The target was a bacterial DUF1788 domain-containing protein.

Target sequence: MTRIEQLANLYAETIQGDWSQTIAGAQRVIVVVYDKEMERNLRGQFGEFEQRTRASGHDWDHFDCTRLFSEWLGRDEDRESFFEEPDDLRSAIESEFEPLVIQTLSERLRQADKNTVVAVSGIASLYGFLHISKLIREVENEIRGRLIVFFPGSRHGNNYRLLDARDGWNYLARSVSLDSTGARS

Starting minibinder sequence: MIDKEIKSFLDFLADYLTEETGGKVTITYKDDKVELTLDDDDDYDIAEEITIALNYLVKFYKKRRKR

This is the structural model for those sequences.
Amino acid sequence: MTRIEQLANLYAETIQGDWSQTIAGAQRVIVVVYDKEMERNLRGQFGEFEQRTRASGHDWDHFDCTRLFSEWLGRDEDRESFFEEPDDLRSAIESEFEPLVIQTLSERLRQADKNTVVAVSGIASLYGFLHISKLIREVENEIRGRLIVFFPGSRHGNNYRLLDARDGWNYLARSVSLDSTGARS
Amino acid sequence: MIDKEIKSFLDFLADYLTEETGGKVTITYKDDKVELTLDDDDDYDIAEEITIALNYLVKFYKKRRKR
């Protein structure tokens, strides 16, 4: 059994059965933590997670972050000015891009029903552009079913470190990782 | 010139990301291809997602400037 398949099996345990409608937003978040070495394999195998989600009787909605930044920069000709005057980019990321990502995910979450997993991937492409912890906190009360975050990095207790960066993320959510399953063998 | 503008933007972005993350981020642009390297771990596949996004951005920018 591949590492991706093992991770998908652990994930499936967290979403089985009927979901309580009376839990806090943060309790509807599941962080799937994976090693950076799994990144290439995972990109081709999100279907393993979708299949298990649908087999559990739940729906699947994949929110891929990979192209959000590039699509934002290229959306209209006014944003092409950042290629000419890049100093303006710093301010625009904070005042325009970060809110756009938050708003876009919030809208997806509002449209998803109480039986749907919204699965967020490609968050490495947001590295340095926004804080993932802020994104999740801003949208957690919009979650009607479950929000799954595919997180390339590590976890120690409630501290999550994207790409093993120094800026850890502290968030009280259920998490899934292989390091917790292989520690005793 | 489009390639000069792309290089200038990518250099600025590398400096910006280095400031925001506290680690060294290097972005190179050669033969219409963007490569991003994160500090201390060159076998670190996570840089690849960022690299894919940047290559898409560069291709998109060049396509719009050429129609």
């Amino acid at each position: 059994m591949t590492r991706i398949e093992q991770l998908a099996n652990l994930y499936a345990e967290t979403i089985q059965g009927d979901w309580s409608q009376t839990i806090a937003g943060a309790q509807r978040v599941i962080v799937v933590v994976y090693d950076k070495e799994m990144e290439r394999n995972l990109r081709g195998q999100f279907g393993e997670f979708e299949q298990r989600t649908r087999a559990s009787g739940h729906d699947w909605d994949h929110f891929d972050c990979t192209r959000l930044f590039s699509e934002w920069l290229g959306r209209d000709e006014d944003r092409e000015s950042f290629f000419e005057e890049p100093d303006d980019l710093r301010s625009a990321i904070e005042s325009e891009f970060e809110p756009l990502v938050i708003q876009t995910l919030s809208e997806r979450l509002r449209q998803a029903d109480k039986n749907t997993v919204v699965a967020v991937s490609g968050i490495a492409s947001l590295y340095g552009f926004l804080h993932i912890s802020k994104l999740i906190r801003e949208v957690e009360n919009e979650i009607r079913g479950r929000l799954i975050v595919f997180f390339p990095g590590s976890r120690h207790g409630n501290n999550y470190r994207l790409l093993d960066a120094r800026d850890g993320w502290n968030y009280l959510a259920r998490s899934v990782s292989l390091d917790s399953t292989g520690a005793r063998s | 010139m489009i390639d000069k503008e792309i290089k200038s933007f990518l250099d600025f972005l590398a400096d910006y990301l280095t400031e925001e993350t506290g680690g060294k981020v290097t972005i190179t642009y050669k033969d219409d291809k963007v490569e991003l390297t994160l500090d201390d771990d060159d076998d670190y596949d996570i840089a690849e997602e960022i690299t894919i996004a940047l290559n898409y951005l560069v291709k998109f920018y060049k396509k719009r400037r050429k129609r």

All structures and binding effects described here were computed from models of the complex, and none was measured.

The first mutant combined E5K and F12N in helix 1 of the binder and was predicted to be neutral. Neither it nor the starting design could be placed reliably on the target, so the effects of reversing a charge and removing an aromatic ring could not be traced to contacts. The starting design remained the baseline.

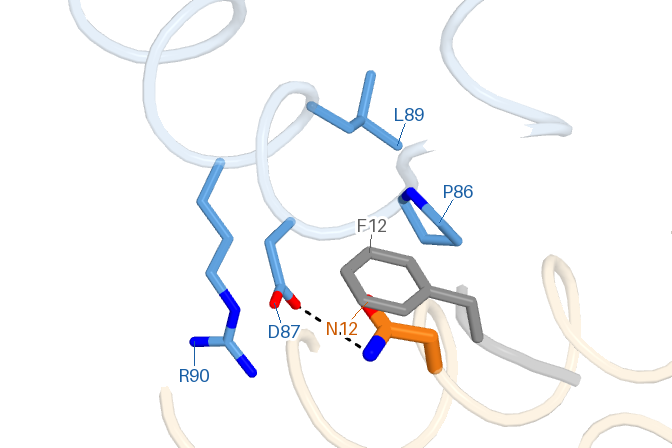
Binder mutation F12N beside target P86, D87, L89 and R90, with the old side chain in gray, the new one in orange and target residues in blue. Only one of the repeated predictions is pictured each time, with dashes for its possible hydrogen bonds; the discussion ignores those that don't recur across predictions.

With L13I and Y16K, also in helix 1, the binder ranked lower. These mutations moved the branch point of one hydrophobic side chain and replaced a ring with a flexible, positive chain. The binding mode stayed uncertain, leaving no contacts to explain the decline, and both were discarded.

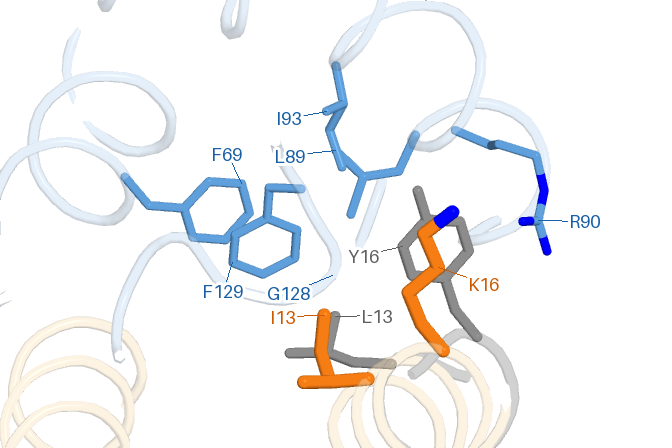
Binder mutations L13I and Y16K near target F69, L89, R90, I93, G128 and F129.

A53Q and F60Y, in helix 2, were together predicted to strengthen binding. The binder now adopted a defined position. Its Q53 lay against target F69, S70 and S125 and hydrogen-bonded to their backbone, while its Y60 rested on target E71, G74 and R75. Glutamine can reach backbone groups that alanine cannot, and tyrosine adds a hydroxyl suited to charged surroundings, although the individual contributions were not separated. This mutant became the baseline.

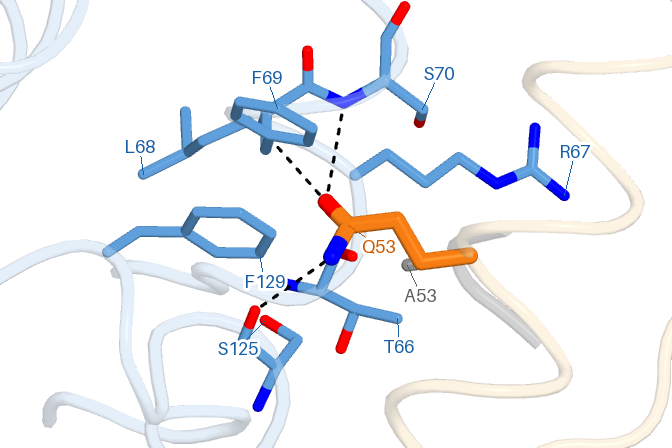
Binder mutation A53Q among target T66, R67, F69, S70, S125 and F129.

Predicted binding was reduced by E20Y in helix 1 combined with L38F in strand 2. Binder E20 had contacted target G128 and formed a backbone hydrogen bond to target R166, whereas binder L38 had no consistent target contact. The mutant could not be docked with confidence. Either ring might have been too bulky, one at the interface and the other within the binder's own fold, and neither was kept.

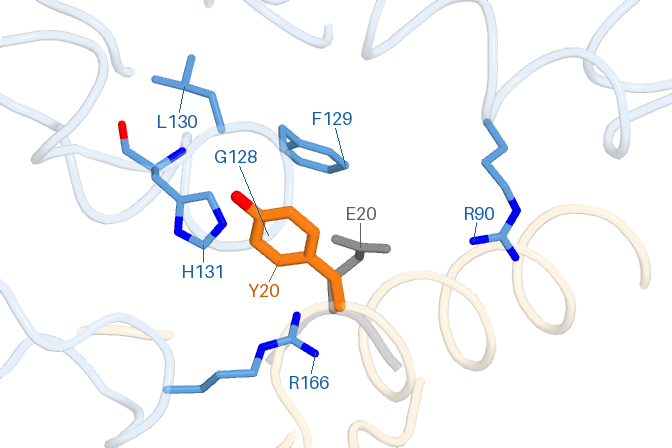
Binder mutation E20Y near target R90, G128, F129, H131 and R166.

The helix 2 pair E49Q and Q53A was predicted to be strongly deleterious. In the baseline, binder E49 formed a salt bridge with target R43 and hydrogen bonds to the backbone of target A124 and S125, and binder Q53 bonded to the backbone of target F69, S70 and S125. The mutant had no reliable binding mode. Shortening residue 53 plausibly removed an anchor, but its effect could not be separated from the change at 49. The baseline was retained.

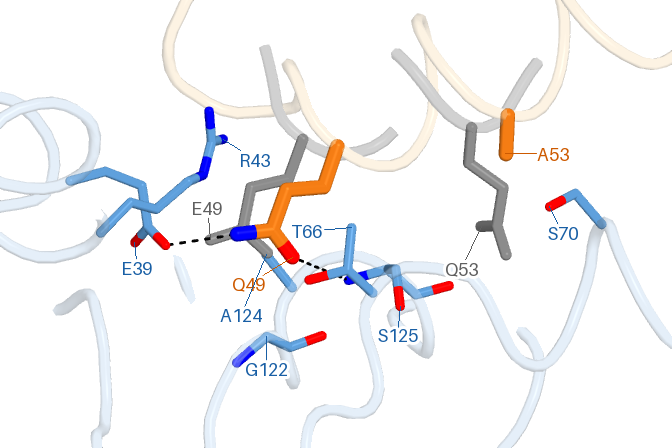
Binder mutations E49Q and Q53A with target E39, R43, T66, S70, A124 and S125.

On its own, L57F in helix 2 was predicted to weaken binding sharply. The binder's leucine had fitted against target S70, L73 and F83, and with phenylalanine the complex was no longer modelled with confidence. Since both residues are hydrophobic, the result suggested a site with little room for a larger, rigid ring. Leucine was kept.

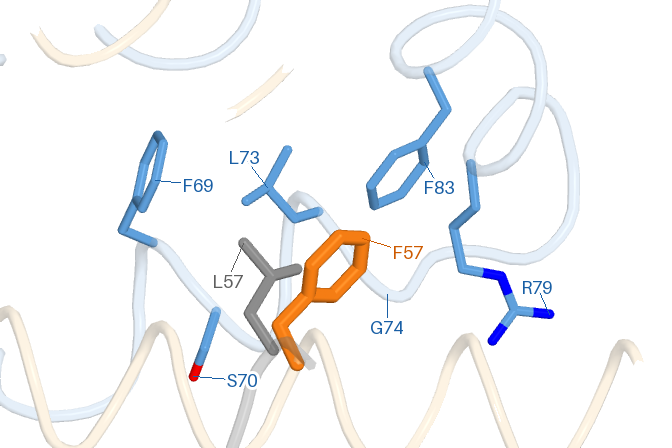
Binder mutation L57F next to target F69, S70, L73, G74 and F83.

Combining S8K in helix 1 with I50Q in helix 2 improved predicted binding. Binder S8 had made no persistent contact, but the longer K8 reached target P86 and hydrogen-bonded to the backbone of target E84. Binder I50 had simply leaned on target S125 and Y127. Its replacement, Q50, stayed against S125 and added hydrogen bonds to the backbone of target A124, S125 and Y127, suggesting that this loop region suited a polar partner. Either mutation could have contributed, and both entered the baseline.

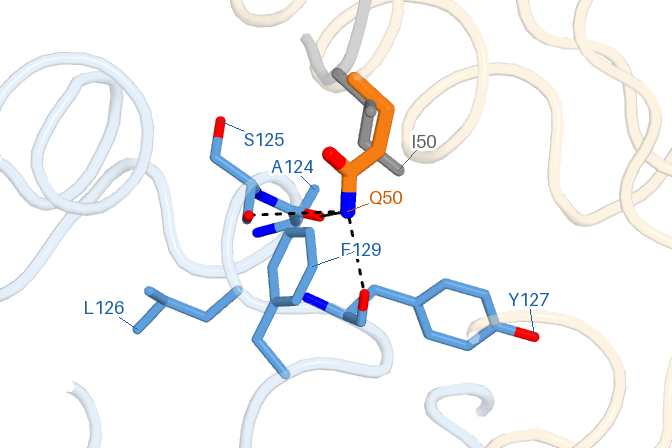
Binder mutation I50Q beside target A124, S125, L126, Y127 and F129.

The double reversion Q53A and Y60F ranked lower than this baseline. Binder A53 only grazed target T66, S70 and S125, without the hydrogen bonds that glutamine had made to the backbone of the latter two. Binder F60 still covered target G74 but lost the tyrosine's contact and hydrogen bond with target R75. Binder E49 and R64 also lost hydrogen bonds to the target backbone. These losses offered a likely explanation, so Q53 and Y60 stayed.

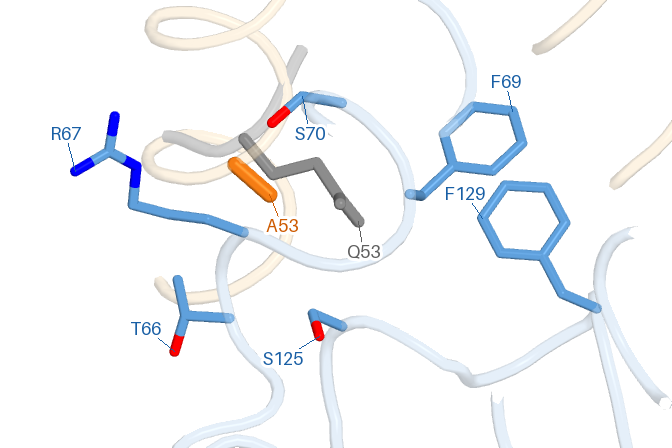
Binder mutation Q53A near target T66, R67, F69, S70, S125 and F129.

A single mutation in helix 1, F9I, was predicted to boost binding substantially. The binder's phenylalanine had contacted target L73, F83 and L89, and isoleucine kept these partners while adding target F82 and P86. Nearby, binder L13 gained contact with target F69, and binder E5 no longer sat close to the like-charged target E84. The smaller, branched side chain probably let the helix settle more closely into this hydrophobic patch, outweighing the lost contact of binder L57 with target F83 and the lost hydrogen bond of binder Q53 to target S70. F9I was carried forward into a new baseline.

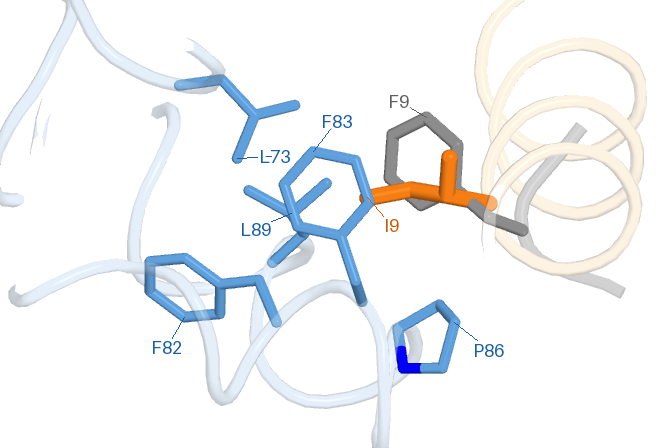
Binder mutation F9I amid target L73, F82, F83, P86 and L89.

Y56I together with Y60K, both in helix 2, greatly reduced predicted binding. Binder I56 touched target R67 and S70 but could not reproduce the tyrosine's hydrogen bond to R67. Binder Y60 had spread across target S70, E71, G74 and R75, whereas K60 only brushed E71 and G74. The salt bridge from binder R65 to target E80 also disappeared. Broad rings with polar tips appeared to suit this surface better, and both tyrosines were retained.

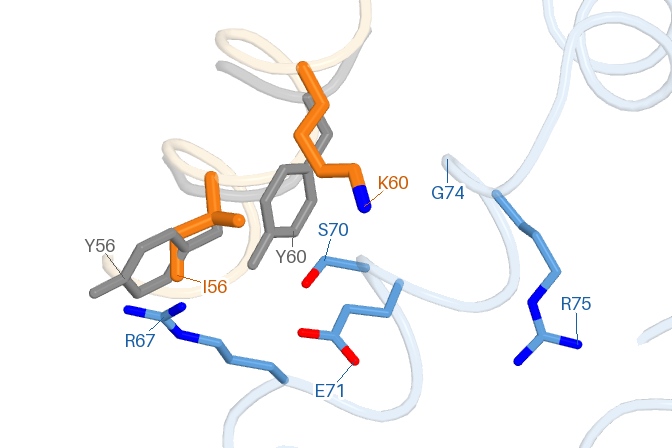
Binder mutations Y56I and Y60K with target R67, S70, E71, G74 and R75.

The mutant carrying L38V in strand 2 and L57R in helix 2 ranked far lower and was rejected. Binder L38 had no regular target partner, while binder L57 had nestled against target S70 and L73. No dependable placement was found for the mutant. A long, charged arginine would fit poorly in a snug nonpolar site, consistent with the L57F result, though an effect of V38 on the binder's fold could not be excluded.

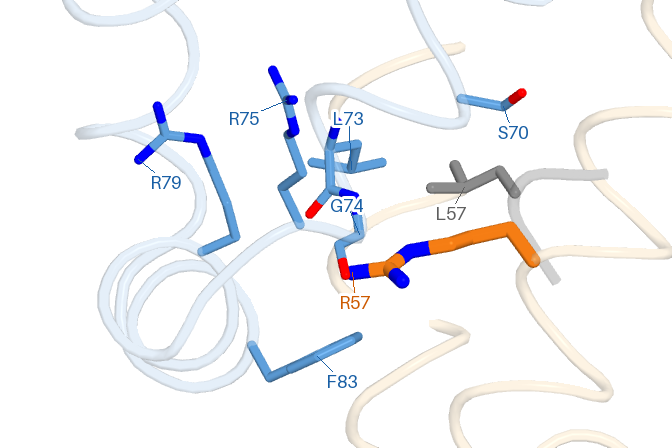
Binder mutation L57R near target S70, L73, G74, R75, R79 and F83.

L17N in helix 1, paired with the loop mutation D43N, was predicted to diminish binding severely. Binder L17 had lain against target G128 and F129, and binder D43 had no stable contact. The mutant's position on the target became uncertain. Putting a polar amide where leucine had met an aromatic ring was the likelier cause, but it was not tested alone. Neither mutation was adopted.

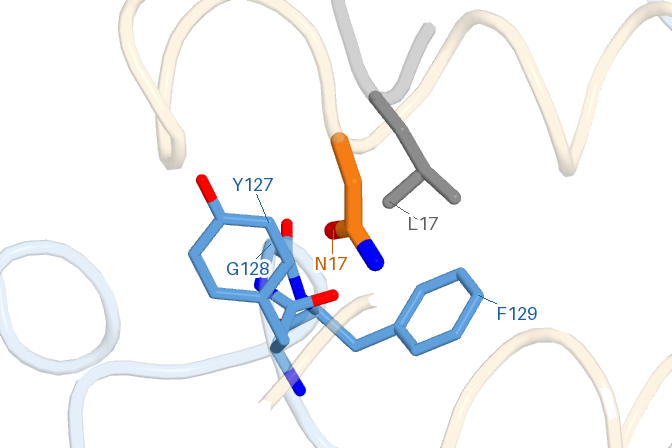
Binder mutation L17N, overlaid on the earlier design's pose, beside target Y127, G128 and F129.

Predicted binding was essentially unchanged by E48Q and Q53L in helix 2. Binder Q48 gave up the salt bridge with target R43 but also escaped the like charge of target E39. Binder L53 lost the hydrogen bond to the backbone of target S125, yet contacted target R67, F69, S70 and S125 and bonded to S70 through its own backbone. Gains and losses seemingly balanced, and filling the space at 53 may have mattered as much as side-chain hydrogen bonding. The baseline stood.

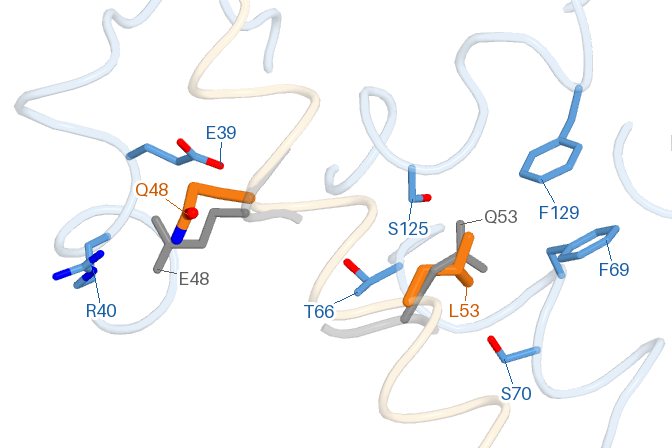
Binder mutations E48Q and Q53L among target E39, R40, F69, S70 and S125.

E49V alone was predicted to be neutral. The binder's glutamate had hydrogen-bonded to target Y34 and touched target A124, but lay close to the negative target E39. Valine lost both the bond and the repulsion, and sat against target E39, A124 and S125. The charge at 49 was therefore apparently dispensable in this background, although with no predicted gain the baseline kept E49.

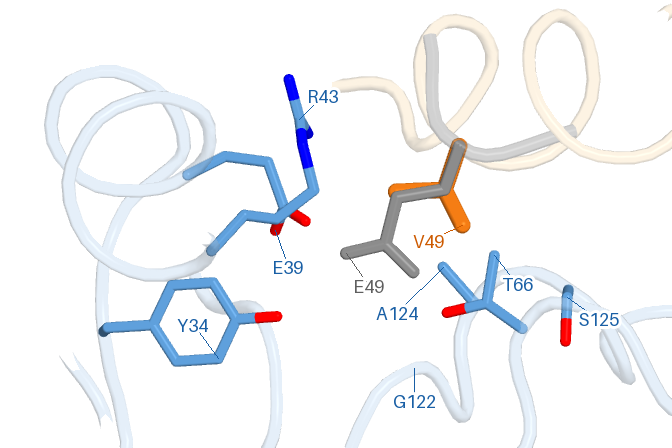
Binder mutation E49V near target Y34, E39, R43, A124 and S125.

Introducing L17I and Y60Q was predicted to weaken binding. Binder I17 kept contact with target F129 but shifted from target G128 to Y127. Binder Q60 touched only target R75, leaving the tyrosine's other partners, S70, E71 and G74. Unfavorable approaches also appeared between binder E5 and target E84 and between binder D40 and target D164. Reduced coverage at 60 was a plausible cause, though the altered shape at 17 may have added to it, and both mutations were dropped.

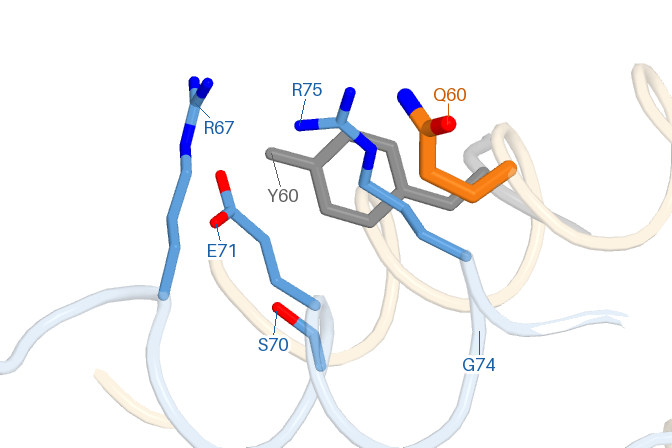
Binder mutation Y60Q with target R67, S70, E71, G74 and R75.

The adjacent helix 2 mutations Y60E and Y61M were jointly predicted to be deleterious. Binder M61 preserved the contact with target F83, but binder E60 touched only target G74 and formed no salt bridge with target R75. Binder K8 also lost its hold on target E84. As with lysine and glutamine, a flexible chain at 60 covered less surface than the ring, which probably contributed to the decline. The baseline did not change.

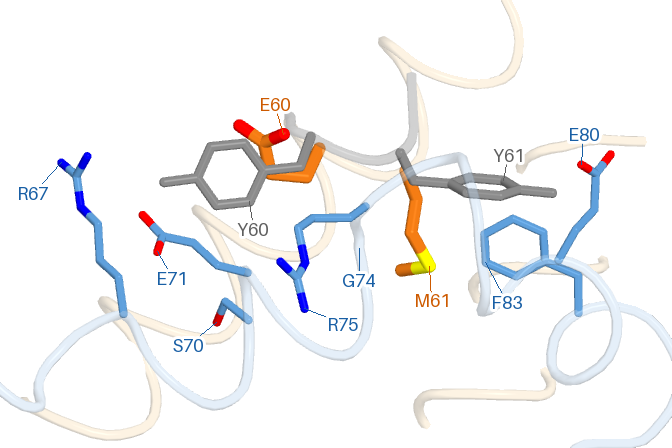
Binder mutations Y60E and Y61M near target S70, E71, G74, R75 and F83.

With I46M and Q53R in helix 2, predicted binding was much reduced. Binder M46 stayed against target Y127 and exchanged target L162 for L163. Binder R53 kept the glutamine's contacts with target F69 and S125, including the hydrogen bond, and also reached target F129, while binder Q50 and I52 lost contact with target S125 and R43, respectively. These changes did not readily explain so large a drop. Burying a bulky positive group between phenylalanines was one possible cost, and the pair was not kept.

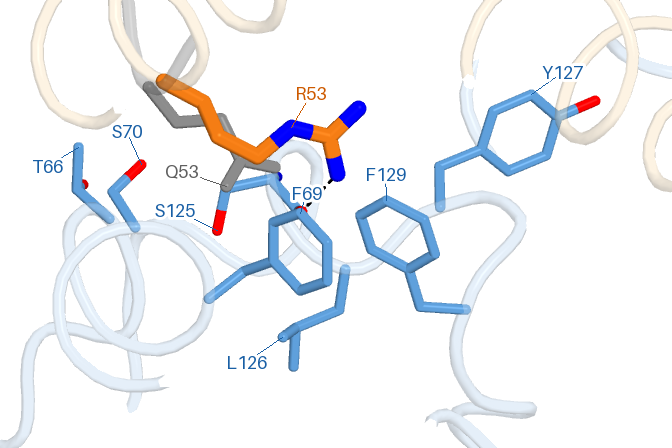
Binder mutation Q53R among target F69, S70, S125, Y127 and F129.

The loop mutation D42K left predicted binding about the same. Binder D42 had made only marginal contact with target K36, and K42 found no lasting partner. The hydrogen bond to target R67 passed from binder Y56 to Y60, and binder I46 lost contact with target L162. Position 42 seemed too peripheral for its charge to matter, and the mutation was not adopted.

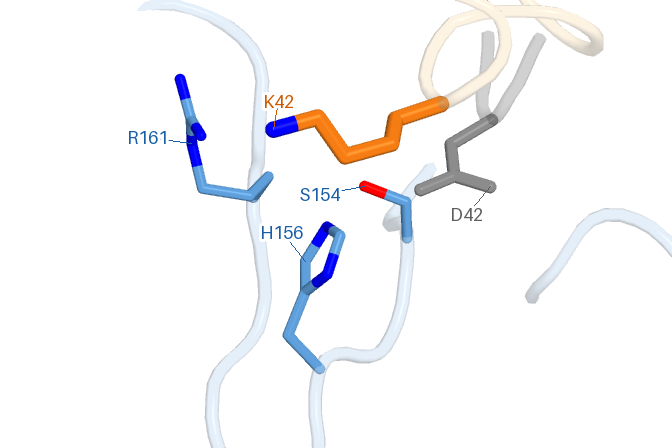
Binder mutation D42K with target S154, H156 and R161.

The best design overall was thus the baseline established by F9I, which carried S8K, F9I, I50Q, A53Q and F60Y. It ranked far higher than the starting design, and its interface was predicted with confidence.

Final minibinder sequence: MIDKEIKKILDFLADYLTEETGGKVTITYKDDKVELTLDDDDDYDIAEEQTIQLNYLVKYYKKRRKR

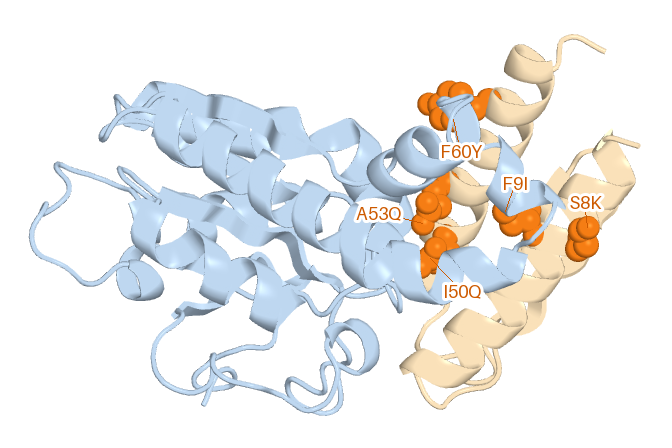
The final complex, with the target in pale blue, the binder in pale orange and side chains that differ from the start as orange spheres.

The predictions favored a binder that engaged this target with two helices and matched hydrophobic side chains closely to their sites. The clearest evidence came from single mutations: isoleucine was preferred to phenylalanine at binder position 9, against target L73, F82, F83, P86 and L89, and leucine to phenylalanine at 57, against target S70 and L73. Binder F12, L13, Y16 and L17 extended this largely nonpolar face across target F69, L89, I93 and F129.

The favored polar contacts, inferred from paired mutations, came from glutamines at binder positions 50 and 53 bonding to the backbone of target A124, S125 and Y127, and from binder K8 reaching target E84. Position 53 appeared to need a medium-sized, uncharged side chain, since leucine was also tolerated. Tyrosine was favored at binder 56, against target R67, and at 60, across target S70, E71, G74 and R75. Salt bridges from binder E19 to target R90, and from binder R64 and R65 to target E80, completed the modelled interface but were not tested, while the charges at binder 42, 48 and 49 appeared less important.

The predictions argued most directly against aromatic bulk at binder positions 9 and 57. With less certainty, because other mutations accompanied them, they also disfavored arginine at 57, alanine or arginine at 53, asparagine or isoleucine at 17, and replacing the tyrosine at 56 or 60.